Biochemist: What surface does this nanobody cover on its target, an AlpA family transcriptional regulator from Acinetobacter?

The target sequence is: MSSCKTHTKSNEIYQFLNKKTVCKLLRISINELREQELKDDLFPRGIKSGMSKQCGVKYRYDEIIDWHLKELARRQ

The starting binder is: QLQLVESGGGLVQAGGSMRLSCAASGSILYYIMGWHRQAPGKQRELVAAIGPRAKVYDDSVKGRFTISRDNTKNTVYLQMNSLKVEDTAVYYCARYIPYDDGERYWGQGTQVTVSS

Folding the sequences together gives this model.
């Protein structure tokens, strides 16, 4: 069985979020997340955490938060 | 309960520099941190905000102010250069959650007065 992985750099630890958690953070539905990914080239791309279809898509927390910060600033 | 304590304010001449600090009693890791200001008779307004890596600034302070953070000290800084009289205000530190428009933690503020 393939295993899902957590990516770690030597001087940095990435926190990864599944789709459900991203949606909760951004207060959007799964369909809205998909739409956001399609319409916004700057929206963070999800990463397959393994080779299997069973391994879900993960998002870097820092990329999601930074994108959200820029989005909030743009709407001001 | 989270506490935010601003320091570093005071009186400074126009053209001068000042650095504000905001010490948090808890972790600021993974949060958006911000500096706001309120001039007499005006609404509190965003000056700068910082995420894990990205920074945003109000147009009136771009190129003059720099926001930064030290996550190991749970501290956020605002370096203010080329200060103008119109920068005079009480400066507030804030921590907020990106998706919760109503949830923010505020400091008590620090006065910045820029004299001509």
């Amino acid at each position: 069985m393939s295993s899902c992985k957590t990516h770690t750099k030597s001087n940095e630890i990435y926190q990864f979020l599944n789709k459900k958690t991203v949606c909760k953070l951004l207060r959007i539905s799964i369909n809205e997340l998909r739409e956001q990914e399609l319409k916004d080239d700057l929206f963070p791309r999800g990463i397959k955490s393994g080779m299997s279809k069973q391994c879900g898509v993960k998002y870097r927390y820092d990329e999601i938060i930074d994108w959200h910060l820029k989005e909030l600033a743009r709407r001001q | 309960q989270l506490q935010l304590v601003e320091s570093g304010g005071g009186l400074v001449q126009a053209g001068g520099s000042m650095r504000l600090s905001c010490a948090a009693s808890g972790s600021i890791l993974y949060y958006i941190m911000g500096w706001h200001r309120q001039a007499p008779g005006k609404q509190r307004e965003l000056v700068a905000a910082i995420g894990p890596r990205a920074k945003v600034y109000d147009d009136s302070v771009k190129g003059r102010f720099t926001i930064s953070r030290d996550n190991t000290k749970n501290t956020v800084y605002l370096q203010m250069n080329s200060l103008k009289v119109e920068d005079t205000a009480v400066y507030y530190c804030a921590r907020y959650i990106p998706y919760d428009d109503g949830e923010r933690y505020w400091g008590q503020g620090t006065q910045v007065t820029v004299s001509s």

Structural biologist: A mostly helical patch mixing hydrophobic and charged side chains. Every structure and binding outcome here is computed, not measured. Numbering runs sequentially along each chain, without an antibody scheme. Each candidate faces the reference, the best design so far. Initially that is the starting binder, whose placement on the target is uncertain.

Biochemist: Could A49V+V56T give the binder a tighter hold?

Structural biologist: No, a looser hold is predicted. Both replacements lie in CDR2, but neither design docks reliably, so contacts cannot say why.

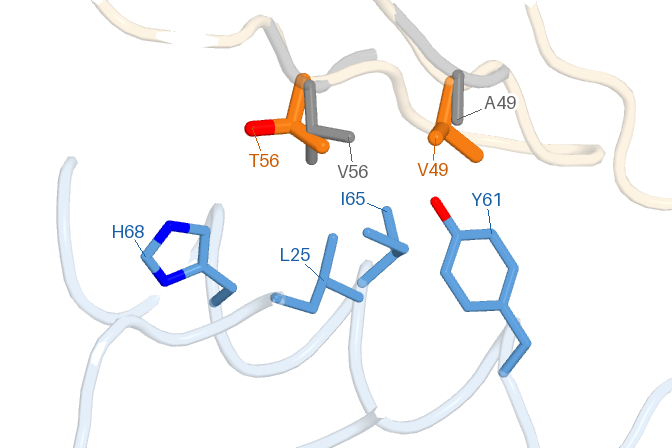
A49V+V56T, with the old binder overlaid on the new pose: old side chains gray, new ones orange, and target Leu25, Tyr61, Ile65 and His68 blue. Each close-up shows one of several predicted models, with close polar atoms joined by dashes; a bond that most other predictions lack is treated as absent in the text.

Biochemist: Any binding penalty from Y30F+R53K+P98Y?

Structural biologist: None predicted, and no bonus either, although a pose emerges. Binder Phe30 rests against target Tyr14, Gln15 and Tyr61, while binder Tyr98 grazes target Leu25. Binder Lys53 makes a backbone hydrogen bond to target Asp66 but sits near the target's similarly charged Arg60.

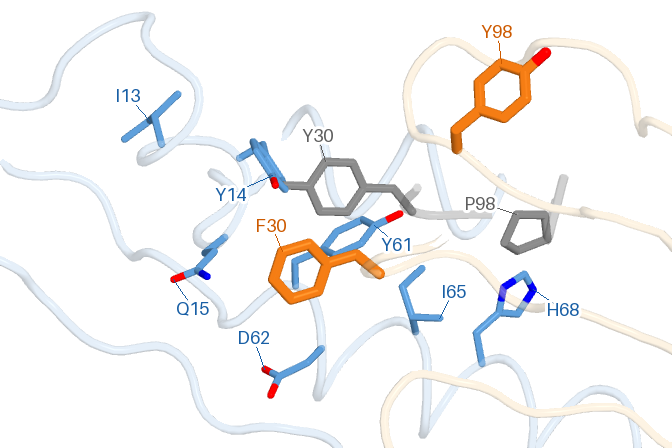
Y30F+P98Y with target Tyr14, Gln15, Tyr61 and His68.

Biochemist: Is binding up, down or flat after R53W?

Structural biologist: Flat, in the prediction. Trading this CDR2 charge for a large aromatic leaves the pose unresolved.

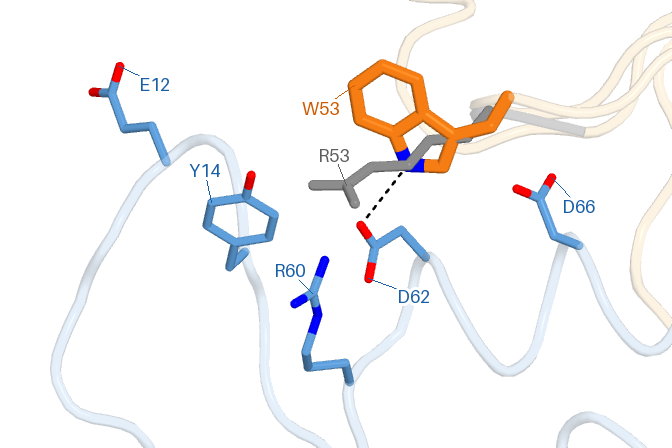
R53W with target Arg60, Asp62 and Asp66.

Biochemist: Could Y30F alone tighten the hold?

Structural biologist: No, the modelled hold stays similar. CDR1 loses a hydroxyl, and docking remains uncertain.

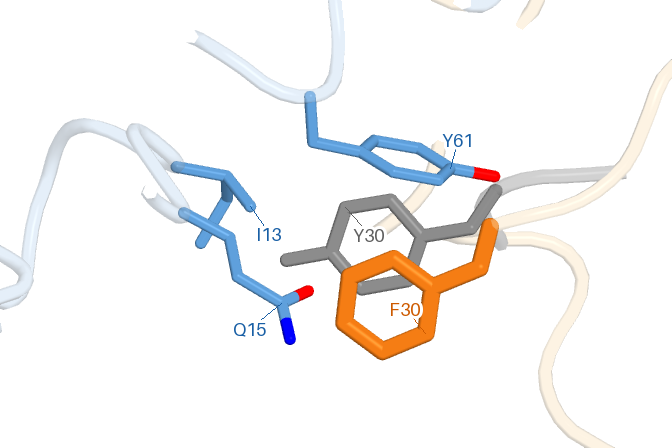
Y30F with target Ile13, Gln15 and Tyr61.

Biochemist: Does Y99D carry a penalty?

Structural biologist: Neither penalty nor bonus is expected. The new CDR3 aspartate forms a backbone hydrogen bond with target Arg27, an interaction that doesn't require its charge.

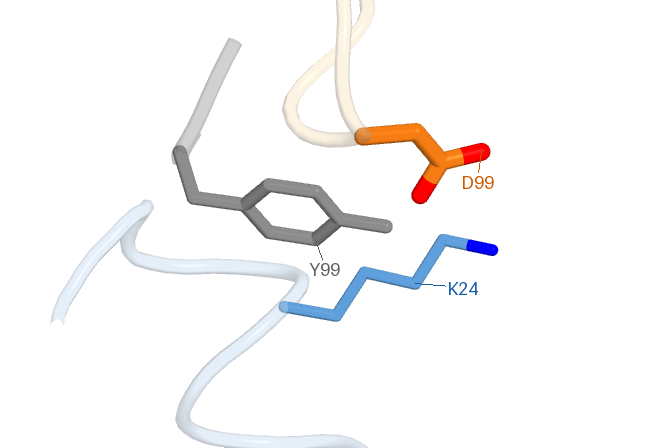
Y99D with target Lys24, the old binder overlaid on the new pose.

Biochemist: Up, down or flat after Y30M+G51H+P52E?

Structural biologist: Predicted binding goes down. CDR1 loses a ring while CDR2 gains bulk and charge, but no dependable pose explains the drop.

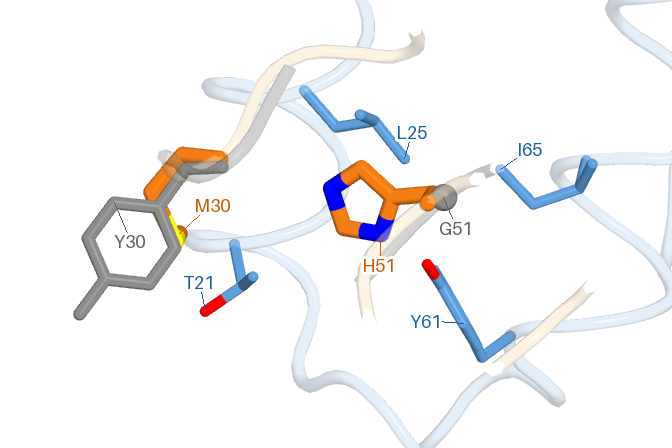
Y30M+G51H with target Leu25, Tyr61 and Ile65, the old binder overlaid on the new pose.

Biochemist: Might Y30T strengthen the grip?

Structural biologist: No, the computed grip is much the same. A small polar side chain replaces the ring without settling the binder's placement.

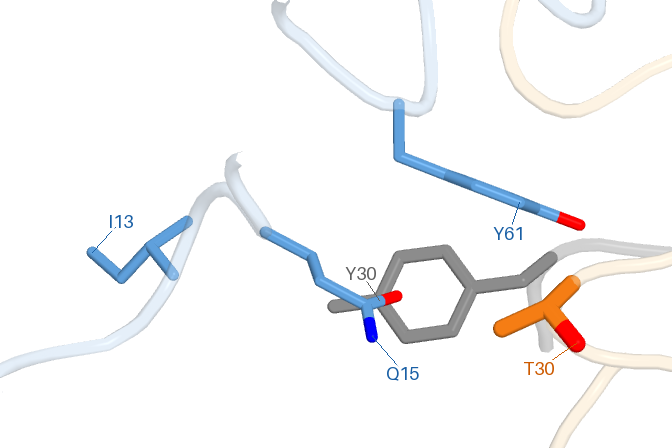
Y30T with target Ile13, Gln15 and Tyr61.

Biochemist: Any penalty from I32L+I50V?

Structural biologist: Yes, a predicted penalty. These replacements reshape hydrophobic side chains in CDR1 and CDR2, with no trustworthy contacts to interpret.

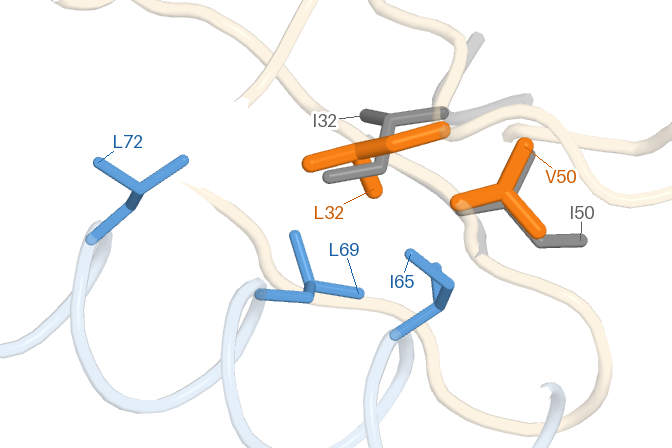
I32L+I50V with target Ile65, Leu69 and Leu72.

Biochemist: Which way does binding go with V56I+Y99I+D101L?

Structural biologist: It is computed to stay flat. Binder Ile56 finds hydrophobic partners in target Leu69 and Ala73. In CDR3, however, Ile99 only brushes target Lys24, Leu25 and Arg27, and binder Leu101 finds no consistent partner.

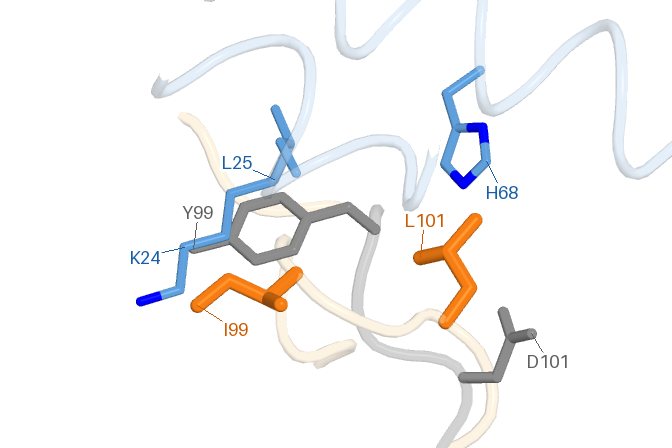
Y99I+D101L with target Lys24, Leu25 and His68, the old binder overlaid on the new pose.

Biochemist: Could A49Y give a tighter hold?

Structural biologist: No, the predicted hold stays similar. The larger CDR2 side chain lies against target Leu69, without evident benefit.

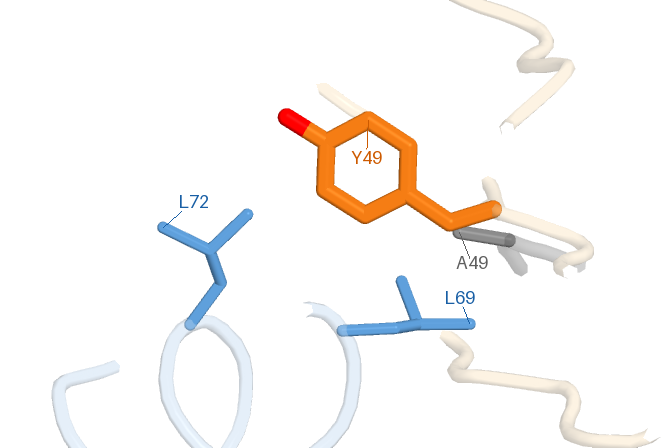
A49Y with target Leu69 and Leu72.

Biochemist: Is there a cost to G51F+A54Y?

Structural biologist: Yes, modelled binding weakens. The added rings might crowd CDR2, but without a reliable pose that is conjecture.

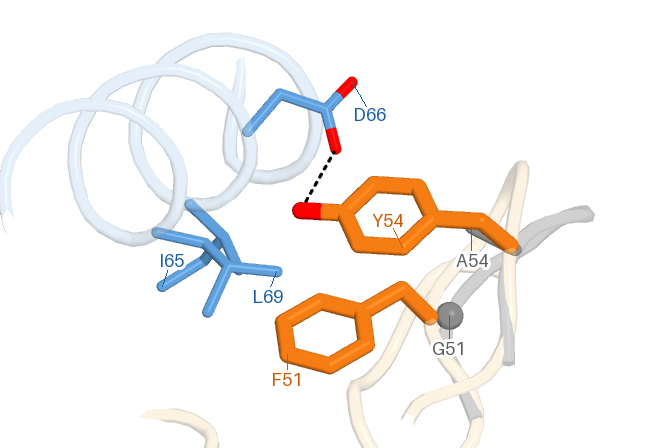
G51F+A54Y with target Ile65, Asp66 and Leu69, the old binder overlaid on the new pose.

Biochemist: Up, down or flat with V56L?

Structural biologist: Flat, by prediction. This CDR2 side chain grows slightly, and the pose remains undefined.

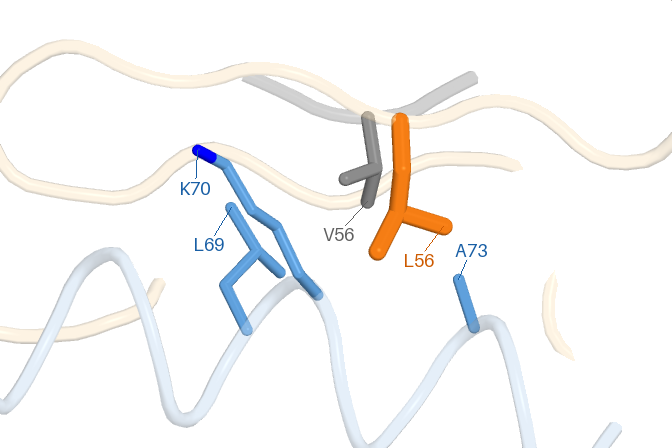
V56L with target Leu69, Lys70 and Ala73.

Biochemist: Would Y30A+I32L+D101K hold more tightly?

Structural biologist: No, a looser hold is expected. It removes a ring, shifts a branch and reverses a charge, with no credible pose to explain the loss. The starting binder remains the reference.

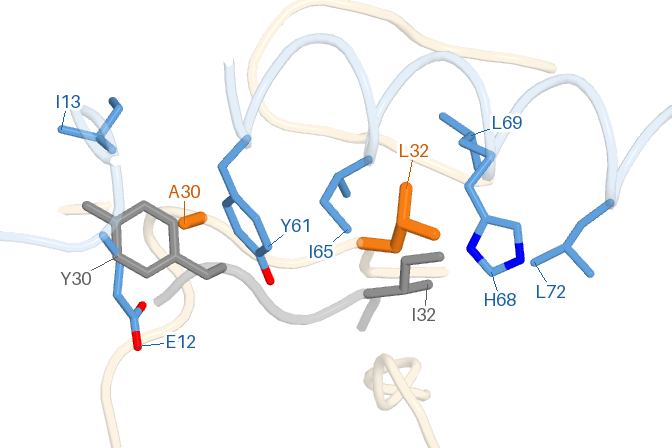
Y30A+I32L with target Tyr61, Ile65, His68 and Leu69.

Biochemist: Any penalty from P52A?

Structural biologist: None; it's a predicted bonus, and this becomes the reference. The binder now has a defined pose, with its Ala52 against target Asp62 and making a backbone hydrogen bond to target Asp66. Removing proline frees a backbone NH and relaxes the loop, which may help CDR2 fit these acidic residues.

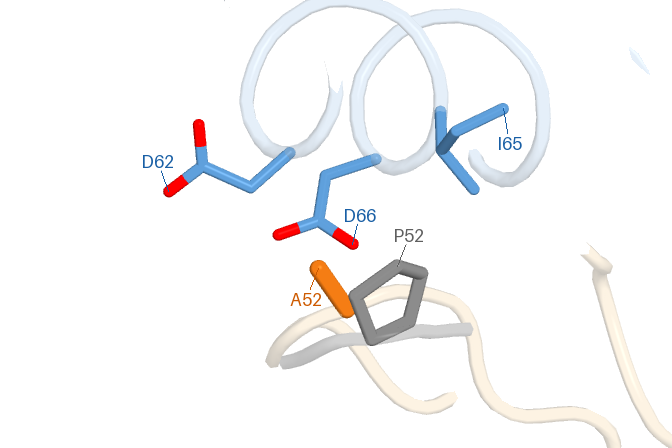
P52A with target Asp62, Ile65 and Asp66.

Biochemist: Does binding rise, fall or stay level with I32V+A49D+I97D?

Structural biologist: It rises in the prediction, so all three carry forward. Binder Ile32 contacts target Leu69, whereas the smaller valine also meets target His68 and Leu72. Binder Asp49 leans on target Leu69, which alanine only skims, and binder Asp97 grazes target His68, where isoleucine has no lasting contact.

Elsewhere, binder Ala52 gains target Tyr61 and Ile65, and binder Tyr30 trades target Gln15 for Leu25. Binder Val56 and Pro98 lose their packing with target Ala73 and Leu25, respectively. The interface seems to resettle, and no single replacement can take the credit.

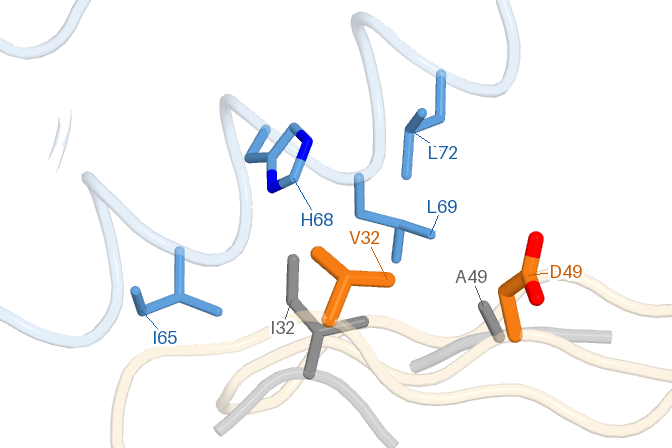
I32V+A49D with target Ile65, His68, Leu69 and Leu72.

Biochemist: Could Y99F tighten the hold?

Structural biologist: No, the predicted hold is far looser. Binder Tyr99 sits against target Leu26 and Arg27 and hydrogen-bonds to the latter. Phenylalanine loses that bond and scarcely reaches either, while binder Ala52 loses target Ile65. The hydroxyl plausibly anchors this arrangement of CDR3.

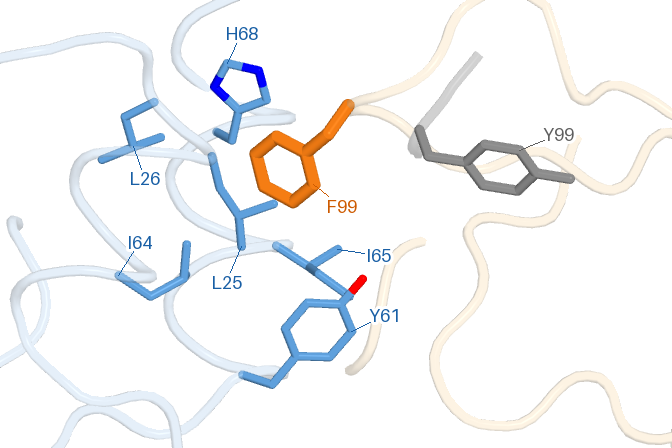
Y99F with target Leu25, Leu26 and His68, the old binder overlaid on the new pose.

Biochemist: Any penalty from G102S?

Structural biologist: Yes, a computed penalty. Binder Gly102 lightly touches target Leu72; serine keeps no regular contact, and binder Ala52 again loses target Ile65. Glycine may allow a CDR3 shape that serine disfavors.

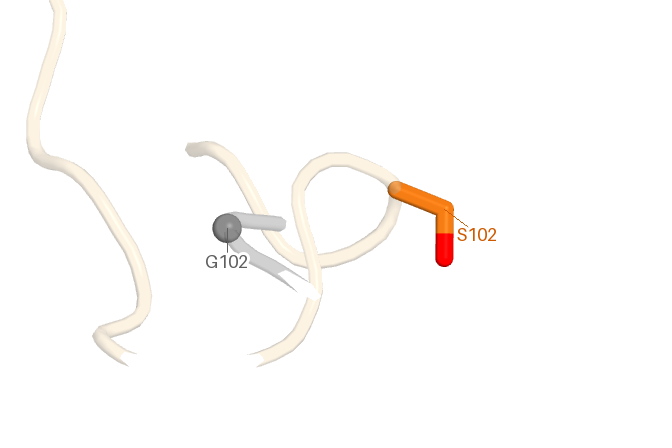
G102S, the old binder overlaid on the new pose, with no target residue near enough to draw.

Biochemist: Up, down or flat after V32L+I50W+Y96T?

Structural biologist: Predicted binding is far down, so the reference stands. The candidate no longer docks convincingly. In the reference, binder Val32 fits against target His68, Leu69 and Leu72, binder Ile50 skims that Leu69, and binder Tyr96 covers that Leu72. Added bulk, the lost ring or both could spoil this fit.

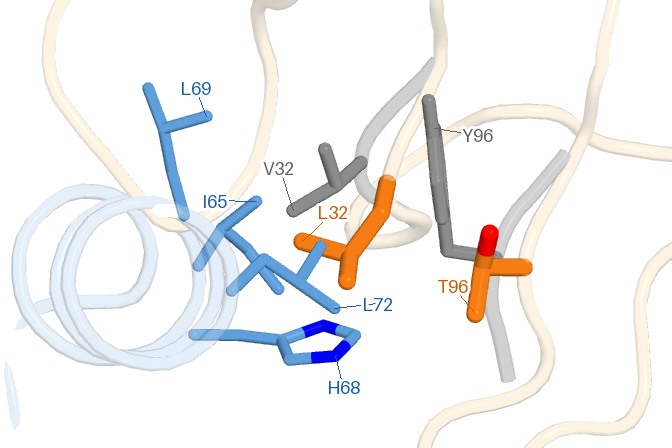
V32L+Y96T with target His68, Leu69 and Leu72, the candidate overlaid on the earlier pose.

Biochemist: Could P98G+Y99F give a tighter hold?

Structural biologist: Yes, a far tighter predicted hold, making this the reference. Binder Pro98 rests on target His68, whereas glycine makes a backbone hydrogen bond to it. The binder's ring at 99 leaves target Leu26 and Arg27 to lie along target Trp67, His68, Glu71, Leu72 and Arg75.

In CDR1, Tyr30 gains a hydrogen bond to target Gln15, while binder Tyr31 and Val32 gain target Leu25 and Ile65, respectively. Binder Leu29 loses its backbone bond to target Tyr61, and binder Ala52 loses target Tyr61 and Ile65.

Since Y99F alone is strongly disfavored, glycine's flexibility probably lets the ring reach a site that suits phenylalanine. No candidate has P98G alone, so its separate contribution is unknown.

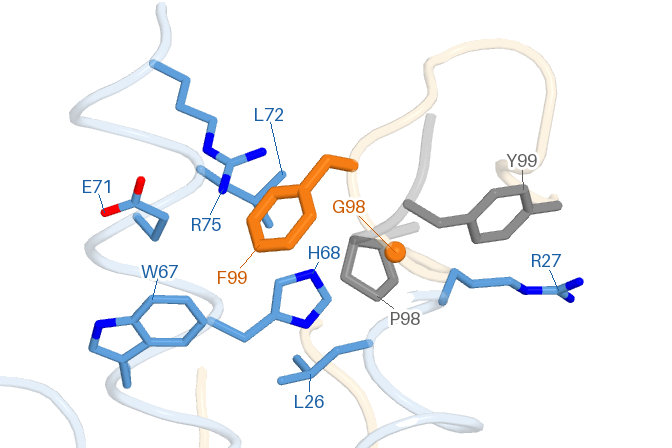
P98G+Y99F with target Leu26, Arg27, Trp67, His68, Glu71, Leu72 and Arg75.

Biochemist: Which design is best overall?

Structural biologist: That one, carrying I32V+A49D+P52A+I97D+P98G+Y99F. Its interface is confidently modelled, and its predicted binding is far better than the starting binder's.

Its sequence is: QLQLVESGGGLVQAGGSMRLSCAASGSILYYVMGWHRQAPGKQRELVADIGARAKVYDDSVKGRFTISRDNTKNTVYLQMNSLKVEDTAVYYCARYDGFDDGERYWGQGTQVTVSS

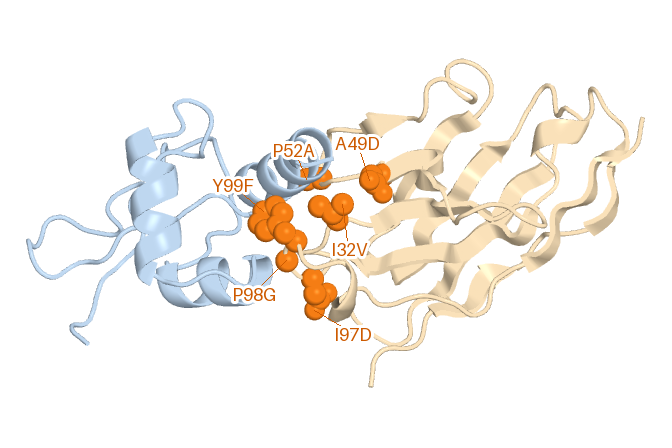
The final complex, target pale blue and binder pale orange, with side chains that differ from the start as orange spheres.

Biochemist: What does this target want from a binder?

Structural biologist: The predictions favor hydrophobic cover for the target helix bearing Ile65, His68, Leu69 and Leu72. The binder supplies compact Val32 and Val56, aromatic Tyr96, and Phe99 preceded by flexible Gly98. Nearby, binder Leu29, Tyr30 and Tyr31 together cover target Leu17, Leu25 and Tyr61.

Polar contacts complete the modelled interface. Small binder residues Ala52 and Ala54 make backbone hydrogen bonds to target Asp66. Positive binder Arg53 forms salt bridges with target Asp62 and Asp66, despite target Arg60 nearby, and acidic binder Asp97 and Glu103 pair with target Arg27.

In the binder, the predictions argue against proline at 52, serine at 102, and phenylalanine at 99 while Pro98 remains. Leucine at 32 and bulky residues at 50, 51 or 54 also deserve caution, though they appear only in combinations, so their individual effects are uncertain.